The starting design is a 75-residue minibinder that lies against a helical face of a glutathione transferase from leotiomyceta.

Target sequence: MASVAVGLDRTRLLKPLIVLAGWTFVQEAWMYATRLPAISKYNISGDQETISEDMKTKIPIEVRRIADNYNHLHEQPTVFYPVMIALTLLGDNHEYTYLAAWGYTGIRIVHSLFQSLVNKVMVRFYIFATSSVVLAGLTGRAATLLF

Starting binder: EIFIKIEKIIQYFQVYITAYLLLKLAEKDKKNAKLILIIADYNFKKFLKSKGFSFKKKKIIKKLKKVKKKIKELA

This is the structural model for those sequences.
């Protein structure tokens, strides 16, 4: 009874998780919407031996960084997803955990937009560092509940 | 260039710490142990495919094999 009814309360930590996963699909669509026309426009070779080099040299940087961010969305956020699941299984109900989880998702979306549109390395690193601190806090919360 | 390497090192340790926490959670939450260990296995596999540093890959693989062995014992 409590686990089913509380499932709605216990699932609130999954909302930021789902939003970030959904954003990853939006970024994928954005990547394809810019990448496929660029392949045609810049005469990218279909030859398997040269296609990788052509993608790096013939595709404009503003298209390539969108794909680079899509790849980055599969790096650190893959730590975020299991931490949020662990916090859910540990029964965390603290409001600050909920706010921190949304904070992480928001910071990663900002990172995504910044990398895709501007991509200044120092600023991107500071955004990544901020997200890492938030994730470390969420991970630390899970550790305090477990030990 | 150097910042990219720093980011990868940070992410490697984040994956390692998270895997350790999931293993400890599985030891305490026997009801959900199989699910937790499946999540830990996917966490490591996705990170390794992202071309992270591999110098500690062997230690992570050993811990995953111990975890998979414990799942088989619980089944």
């Amino acid at each position: 009874m409590a686990s089913v009814a509380v499932g709605l309360d216990r699932t609130r930590l999954l909302k930021p998780l789902i939003v970030l996963a959904g954003w990853t699909f939006v970024q994928e669509a954005w990547m394809y919407a810019t990448r496929l026309p660029a392949i045609s426009k810049y005469n990218i070779s279909g030859d398997q031996e040269t296609i990788s080099e052509d993608m790096k040299t013939k595709i404009p940087i503003e298209v390539r960084r969108i794909a680079d961010n899509y790849n980055h969305l599969h790096e650190q956020p893959t730590v975020f997803y299991p931490v949020m699941i662990a916090l859910t299984l540990l029964g965390d109900n603290h409001e600050y955990t909920y706010l921190a989880a949304w904070g992480y998702t928001g910071i990663r979306i900002v990172h995504s937009l910044f990398q895709s549109l501007v991509n200044k390395v120092m600023v991107r690193f500071y955004i990544f560092a901020t997200s890492s601190v938030v994730l470390a806090g969420l991970t630390g919360r899970a550790a305090t509940l477990l030990f | 260039e150097i910042f990219i390497k720093i980011e990868k090192i940070i992410q490697y340790f984040q994956v390692y710490i998270t895997a350790y926490l999931l293993l400890k959670l599985a030891e305490k939450d026997k009801k959900n142990a199989k699910l937790i260990l499946i999540i830990a296995d996917y966490n490591f596999k996705k990170f390794l495919k992202s071309k992270g540093f591999s110098f500690k890959k062997k230690k992570i693989i050993k811990k995953l094999k111990k975890v998979k062995k414990k799942i088989k014992e619980l089944a």

The binder's first helix makes most of the contacts. F3, I6, E7, I10 and Q11 gather around target F125 and F128, and Q14 hydrogen-bonds to target Q76. Further along, T18 and L22 meet target P82, while L21, K24 and L25 cover a nonpolar patch that includes target A86, A143, L146 and F147. From the second helix, I36, I39 and N43 reach target L89, I85 and T78. All structures and outcomes here are computed predictions, and none has been measured.

## Step 1: Y20F, L21F and K28A

Relative to the starting design, would Y20F, L21F and K28A be expected to raise or lower binding? Lower it sharply, most likely, and the variant cannot be placed reliably on the target.

In the starting design, Y20 only grazes target F147, L21 rests against target A143 and F147, and K28 hydrogen-bonds to the backbone of target L146. Alanine cannot make that bond, and a rigid ring at 21 may crowd the patch, but their effects cannot be separated. The edits are dropped.

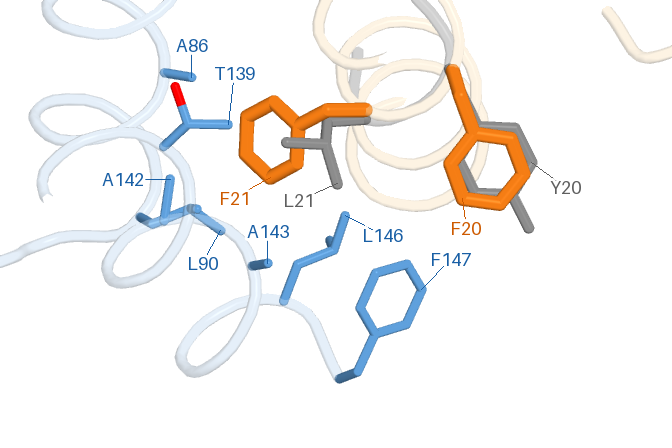
Binder edits L21F and Y20F near target A143, L146 and F147, with old side chains in gray, new ones in orange and target residues in blue. In every panel, a dashed line is a polar contact in that particular model; the text counts only contacts that most of the models share.

## Step 2: F3Y and T18V

Do F3Y and T18V make this a weaker binder? No, a stronger one, by the prediction.

Y3 keeps the contacts F3 had with target V121, M122 and F125. V18, like T18, touches target V79 and P82, and it also reaches target V83. Replacing threonine's hydroxyl with a methyl plausibly suits these nonpolar neighbors, though either edit could be responsible. Both are carried forward.

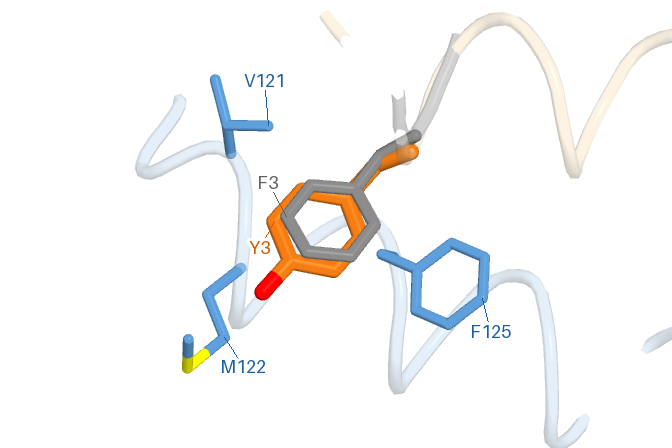
Binder edit F3Y beside target V121, M122 and F125.

## Step 3: V15N

Does V15N do anything to binding? Yes, it is predicted to strengthen it over the best design so far.

Both valine and asparagine merely brush target V79, so the direct contact does not explain the gain. The differences appear on the second helix, where binder N43 and K46 pick up hydrogen bonds to the backbones of target T78 and H74, respectively. The binder may be settling a little differently. N15 is kept.

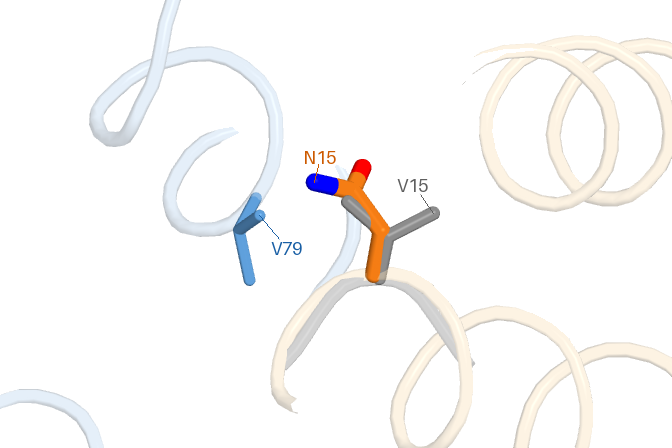
Binder edit V15N beside target V79.

## Step 4: Q14R and L21F

Do Q14R and L21F improve recognition of the target? No, predicted recognition becomes far worse, with no dependable bound arrangement.

Q14 hydrogen-bonds to target Q76 and lies against target V79, a spot that may not accommodate a longer, charged arginine. L21F again puts a ring beside target A143 and F147. Its presence in both this step and step 1 makes it a suspect, without clearing Q14R. Neither is kept.

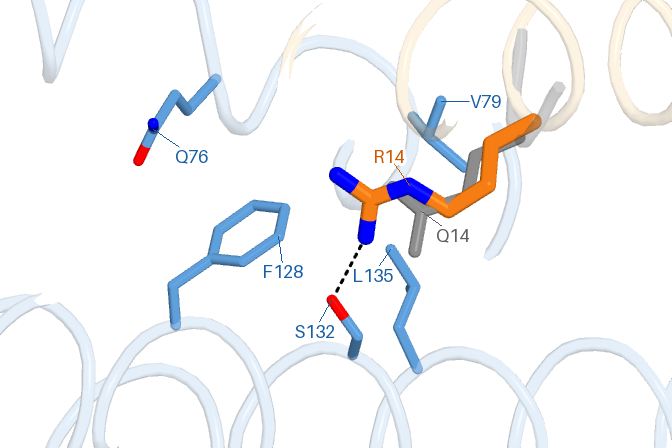
Binder edit Q14R among target Q76, V79, F128, S132 and L135.

## Step 5: Q11Y and N15H

Is the variant with Q11Y and N15H a stronger or weaker binder than the best design so far? Neither; it is predicted to bind about equally.

Q11 touches target Q76 and F128 and hydrogen-bonds to the Q76 backbone. Y11 gives up that bond and the F128 contact, and bonds to target E75 instead. H15 engages more than N15 did, bonding to target T78 and the E75 backbone, but binder N43 loses its bond to T78. Gains and losses seem to cancel, and the edits are set aside.

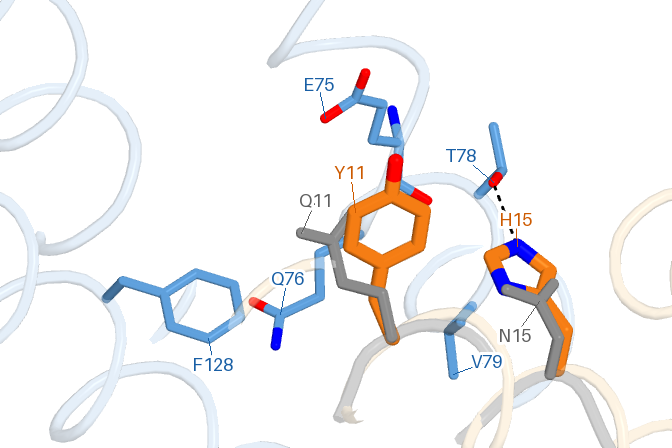
Binder edits Q11Y and N15H near target E75, Q76, T78, V79 and F128.

## Step 6: V18E and I36M

Would V18E and I36M be expected to raise or lower binding? Lower it greatly, in all likelihood, and no convincing complex emerges.

V18 sits among target V79, P82 and V83, none of which can offset a buried negative charge. I36M is a milder change, swapping one nonpolar side chain for another against target L89. Chemistry points to the glutamate, although the pair does not prove it. Both are discarded.

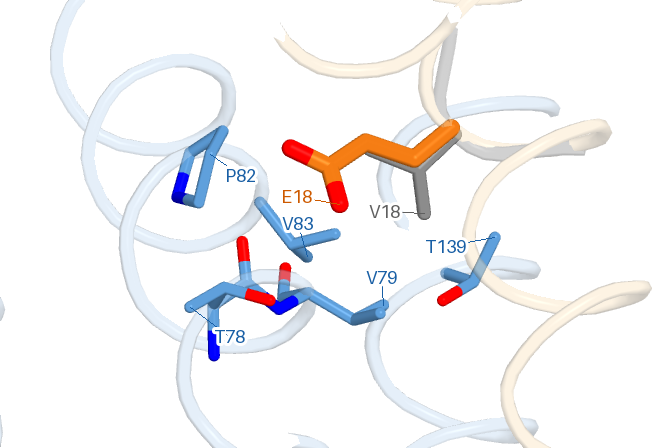
Binder edit V18E near target V79, P82 and V83.

## Step 7: Y20R and L22D

Do Y20R and L22D weaken the binder? Yes, predicted binding is much weaker, and its position on the target becomes uncertain.

Y20 has only a glancing contact with target F147, whereas L22 leans on target P82. Aspartate at 22 would bring a charge to a nonpolar surface, and it also favors a helix less than leucine does. That is a plausible cause, but R20 may contribute. The best design so far stands.

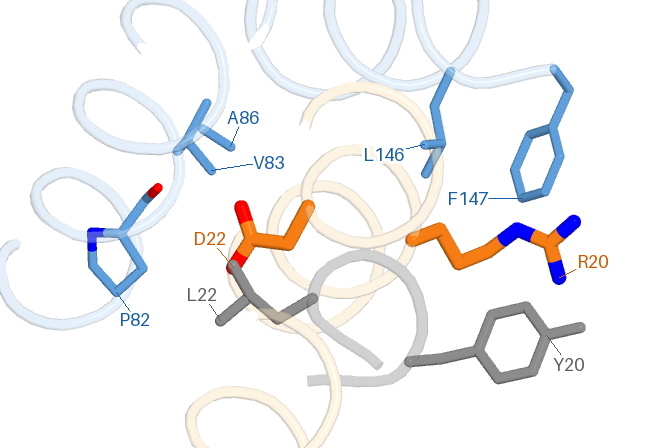
Binder edits L22D and Y20R near target P82, V83, A86, L146 and F147, with the variant laid onto the earlier design's pose.

## Step 8: I4E and D41E

Do I4E and D41E have any effect on binding? Yes, they are predicted to strengthen it greatly.

I4 hardly reaches target R124, but E4 forms a salt bridge with it. Position 41 has no lasting target contact as either acid. Elsewhere, binder L21 shifts from target F147 to L146, V18 leaves target P82, and K46 loses a hydrogen bond to target T78. The new charge pair is the likeliest explanation, though E41 could help by stabilizing its helix. Both edits are carried forward.

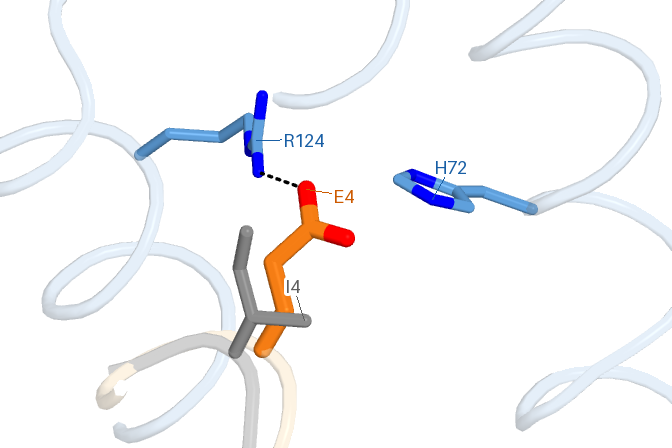
Binder edit I4E near target H72 and R124.

## Step 9: K8R

Does K8R improve recognition of the target? No, predicted recognition is essentially unaffected.

Neither side chain holds a contact with the target, and the positive charge is preserved, so the interface has little to respond to. The edit is not adopted at this step.

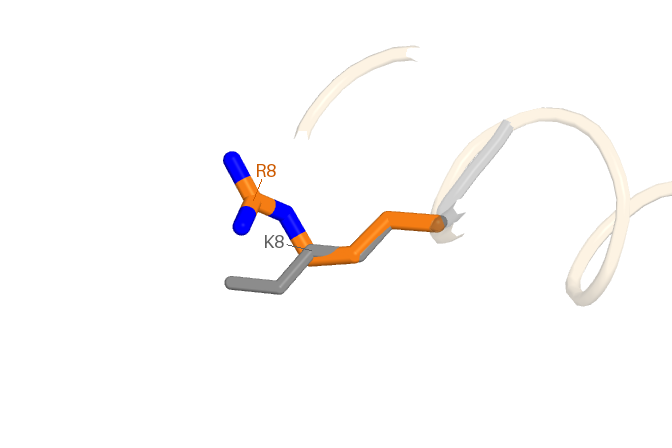
Binder edit K8R, with no target residue close enough to be drawn.

## Step 10: L21Y and L25Y

Which better describes the variant with L21Y and L25Y, stronger or weaker than the best design so far? Far weaker, by the prediction, with no reliable placement on the target.

L21 fits against target A142, A143 and L146, and L25 against target A86, L89, L90 and L146. Tyrosines add bulk and polar hydroxyls to this greasy patch. Every variant with a ring at 21 has fared badly, which suggests limited room, although each carries other edits too. The leucines stay.

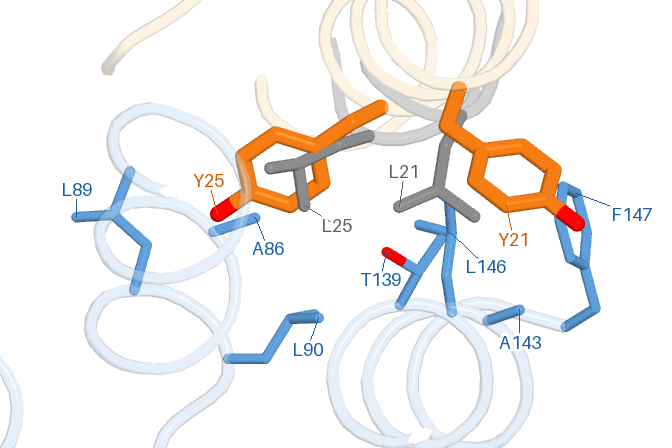
Binder edits L25Y and L21Y near target A86, L89, L90, A143 and L146.

## Step 11: K56M

Should K56M raise or lower binding? Neither; it would likely leave binding about the same.

Position 56 lies in a binder loop and makes no steady target contact as lysine or methionine. Binder Q14 loses its packing against target Q76, at no evident cost. K56 is retained.

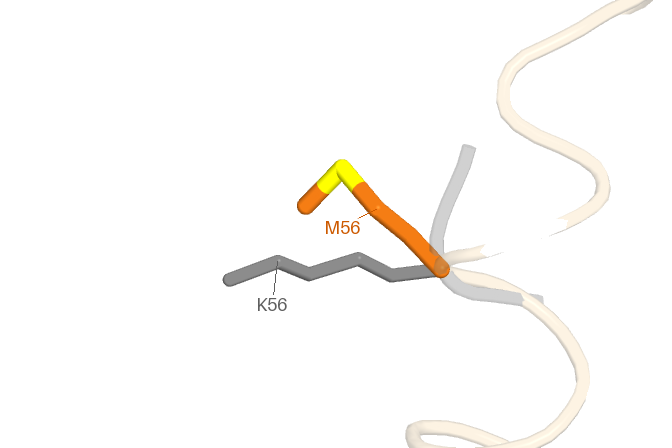
Binder edit K56M, with no target residue near enough to appear.

## Step 12: Q11F, L35F and S50P

Do Q11F, L35F and S50P make a weaker binder? Yes, the prediction is for a weaker one.

F11 keeps contact with target Q76 and adds target E75 and V79, but leaves F128. F35 reaches target I85, which L35 did not, while loop position 50 stays off the target. Binder Q14 no longer packs against Q76. Unlike glutamine or tyrosine, F11 offers no side-chain hydrogen bond to its polar neighbors, but the proline or F35 could also be the cause. All are dropped.

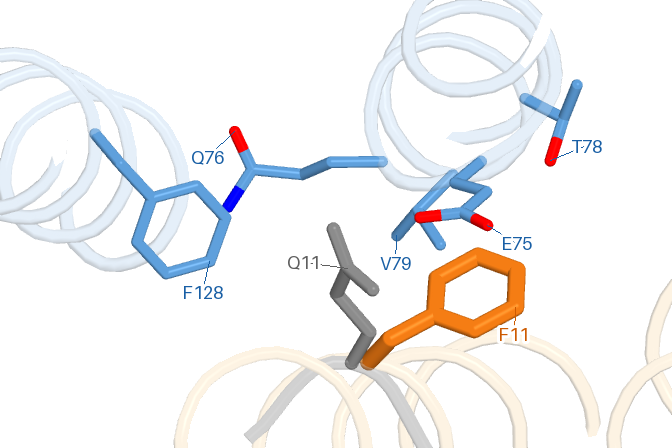
Binder edit Q11F near target E75, Q76, V79 and F128.

## Step 13: E7R and D29L

Do E7R and D29L do anything to binding? Yes, they are predicted to weaken it severely, leaving no trustworthy bound structure.

E7 lies across target F125 and F128, while D29, in a binder loop, just skims target L89. Reversing the charge at 7 might be unfavorable on the helix that carries target R124, and losing the aspartate might unsettle the loop. The contacts do not decide between these ideas, and neither edit is kept.

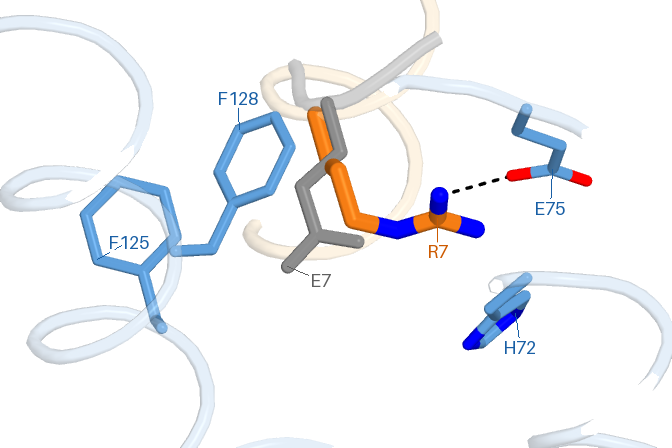
Binder edit E7R near target H72, E75, F125 and F128.

## Step 14: N32Y

Does N32Y confer better recognition of the target? No, predicted recognition worsens.

Both side chains touch target L89, and binder L21 even regains target F147, so the contacts do not account for the decline. Asparagine adopts turn conformations readily, and tyrosine may suit this binder loop less well. N32 stays.

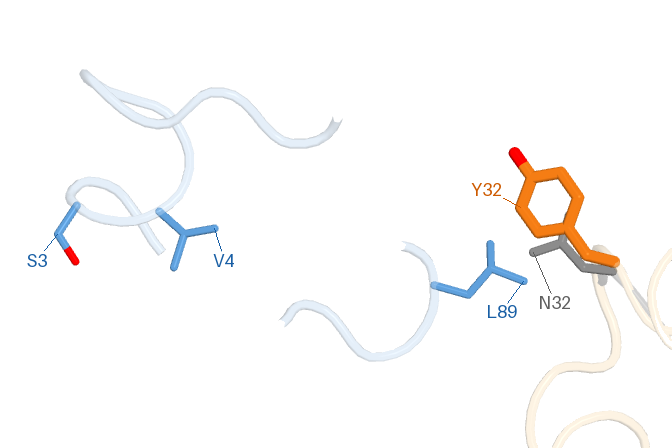
Binder edit N32Y near target S3, V4 and L89.

## Step 15: Q11K, D29N and N43F

Is the variant with Q11K, D29N and N43F a stronger binder or a weaker one? A much weaker one, as modelled.

K11 keeps target F128 and trades target Q76 for a salt bridge with target E75. N29 only brushes target V4 and L89. F43 lies against target T78, V79 and P82, but cannot make N43's hydrogen bond to the T78 backbone.

Binder V18 and L22 gain target P82, and binder K46 bonds to T78. However, V18 loses target V83, and binder L25 and I36 both lose target L89. The new ring may be tilting the binder, though no edit is isolated. A new salt bridge evidently does not guarantee a gain, and the edits are discarded.

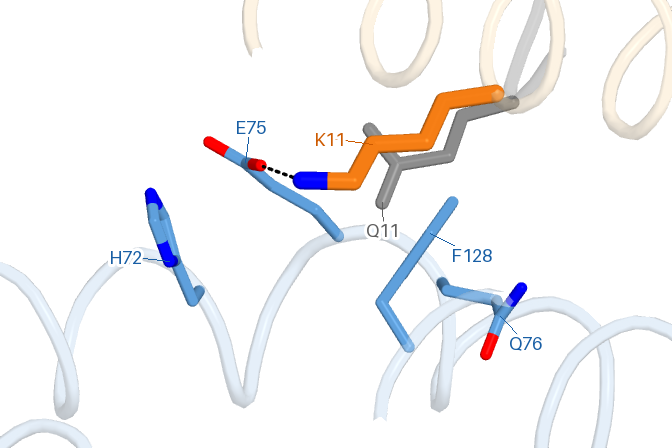
Binder edit Q11K near target H72, E75, Q76 and F128.

## Step 16: E1S, K8R and I39L

Relative to the best design so far, would E1S, K8R and I39L be expected to raise or lower binding? Raise it, most likely.

S1 lightly touches target V121, where E1 had no steady contact, and R8 remains off the target. L39 meets target P82 and I85 just as I39 did. Binder L22 gains P82, while L25 loses target L89. K8R alone was neutral, so the benefit more probably comes from the serine or from a subtly better fit of the leucine. All three are carried forward.

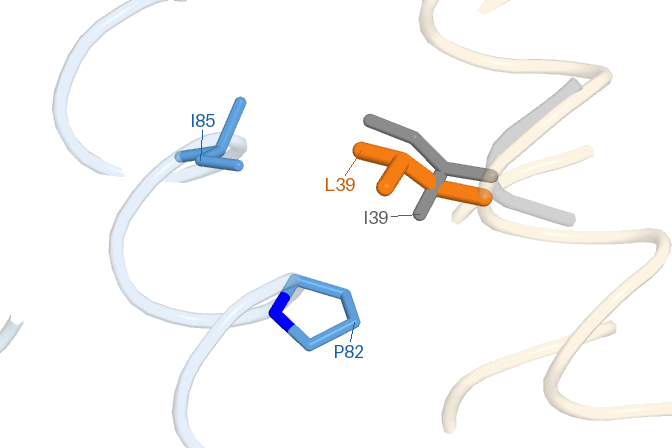
Binder edit I39L beside target P82 and I85.

## Step 17: I6K

Does I6K make this a weaker binder? No, predicted binding is about equivalent.

K6 rests on target F125 as I6 did. Lysine's carbon chain can probably cover the ring while its charge stays in water. With no gain, I6 is retained.

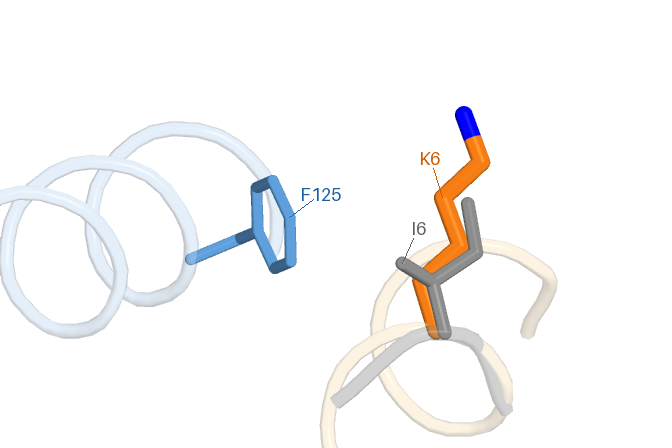
Binder edit I6K beside target F125.

## The resulting design

The best design overall comes from step 16 and is predicted to bind far better than the start, with a confidently modelled interface. It carries E1S, F3Y, I4E, K8R, V15N, T18V, I39L and D41E.

Final binder: SIYEKIERIIQYFQNYIVAYLLLKLAEKDKKNAKLILILAEYNFKKFLKSKGFSFKKKKIIKKLKKVKKKIKELA

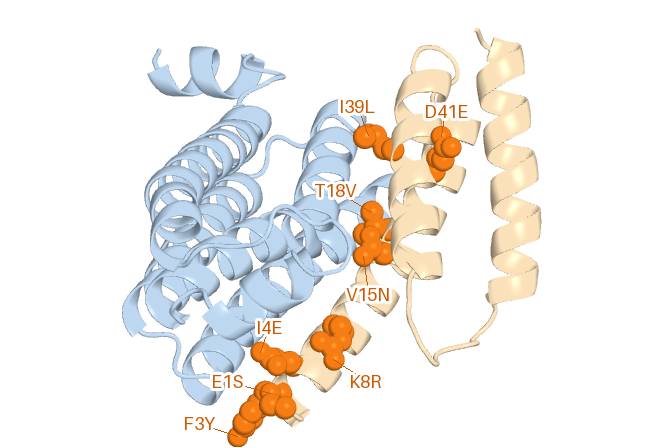
The whole final complex, with the target in pale blue, the binder in pale orange and side chains that differ from the start as orange spheres.

## What this target wants

The predictions favor a long helix whose side chains match each stretch of the target. At one end, that means an aromatic residue at binder position 3 against target V121, M122 and F125, and a glutamate at 4 to pair with target R124. Binder E7, I10 and Q11 cover target F128, while position 6 accepts isoleucine or lysine. In the middle, the favored designs keep Q14 bonded to target Q76, asparagine at 15, and a small nonpolar V18 against target V79 and V83.

Leucines at binder 21, 22 and 25 suit the nonpolar surface formed by target P82, A86, L90, A143 and L146, with K28 bonded to the L146 backbone. On the second helix, the predictions favor aliphatic I36 and L39 against target L89, I85 and P82, and polar N43 and K46 for target T78, H74 and E75.

The predictions disfavor tyrosine at binder 32. They also argue against acids at 18 or 22, rings at 21, 25 or 43, and arginine at 7 or 14, although these warnings are less certain because each edit appears only alongside others.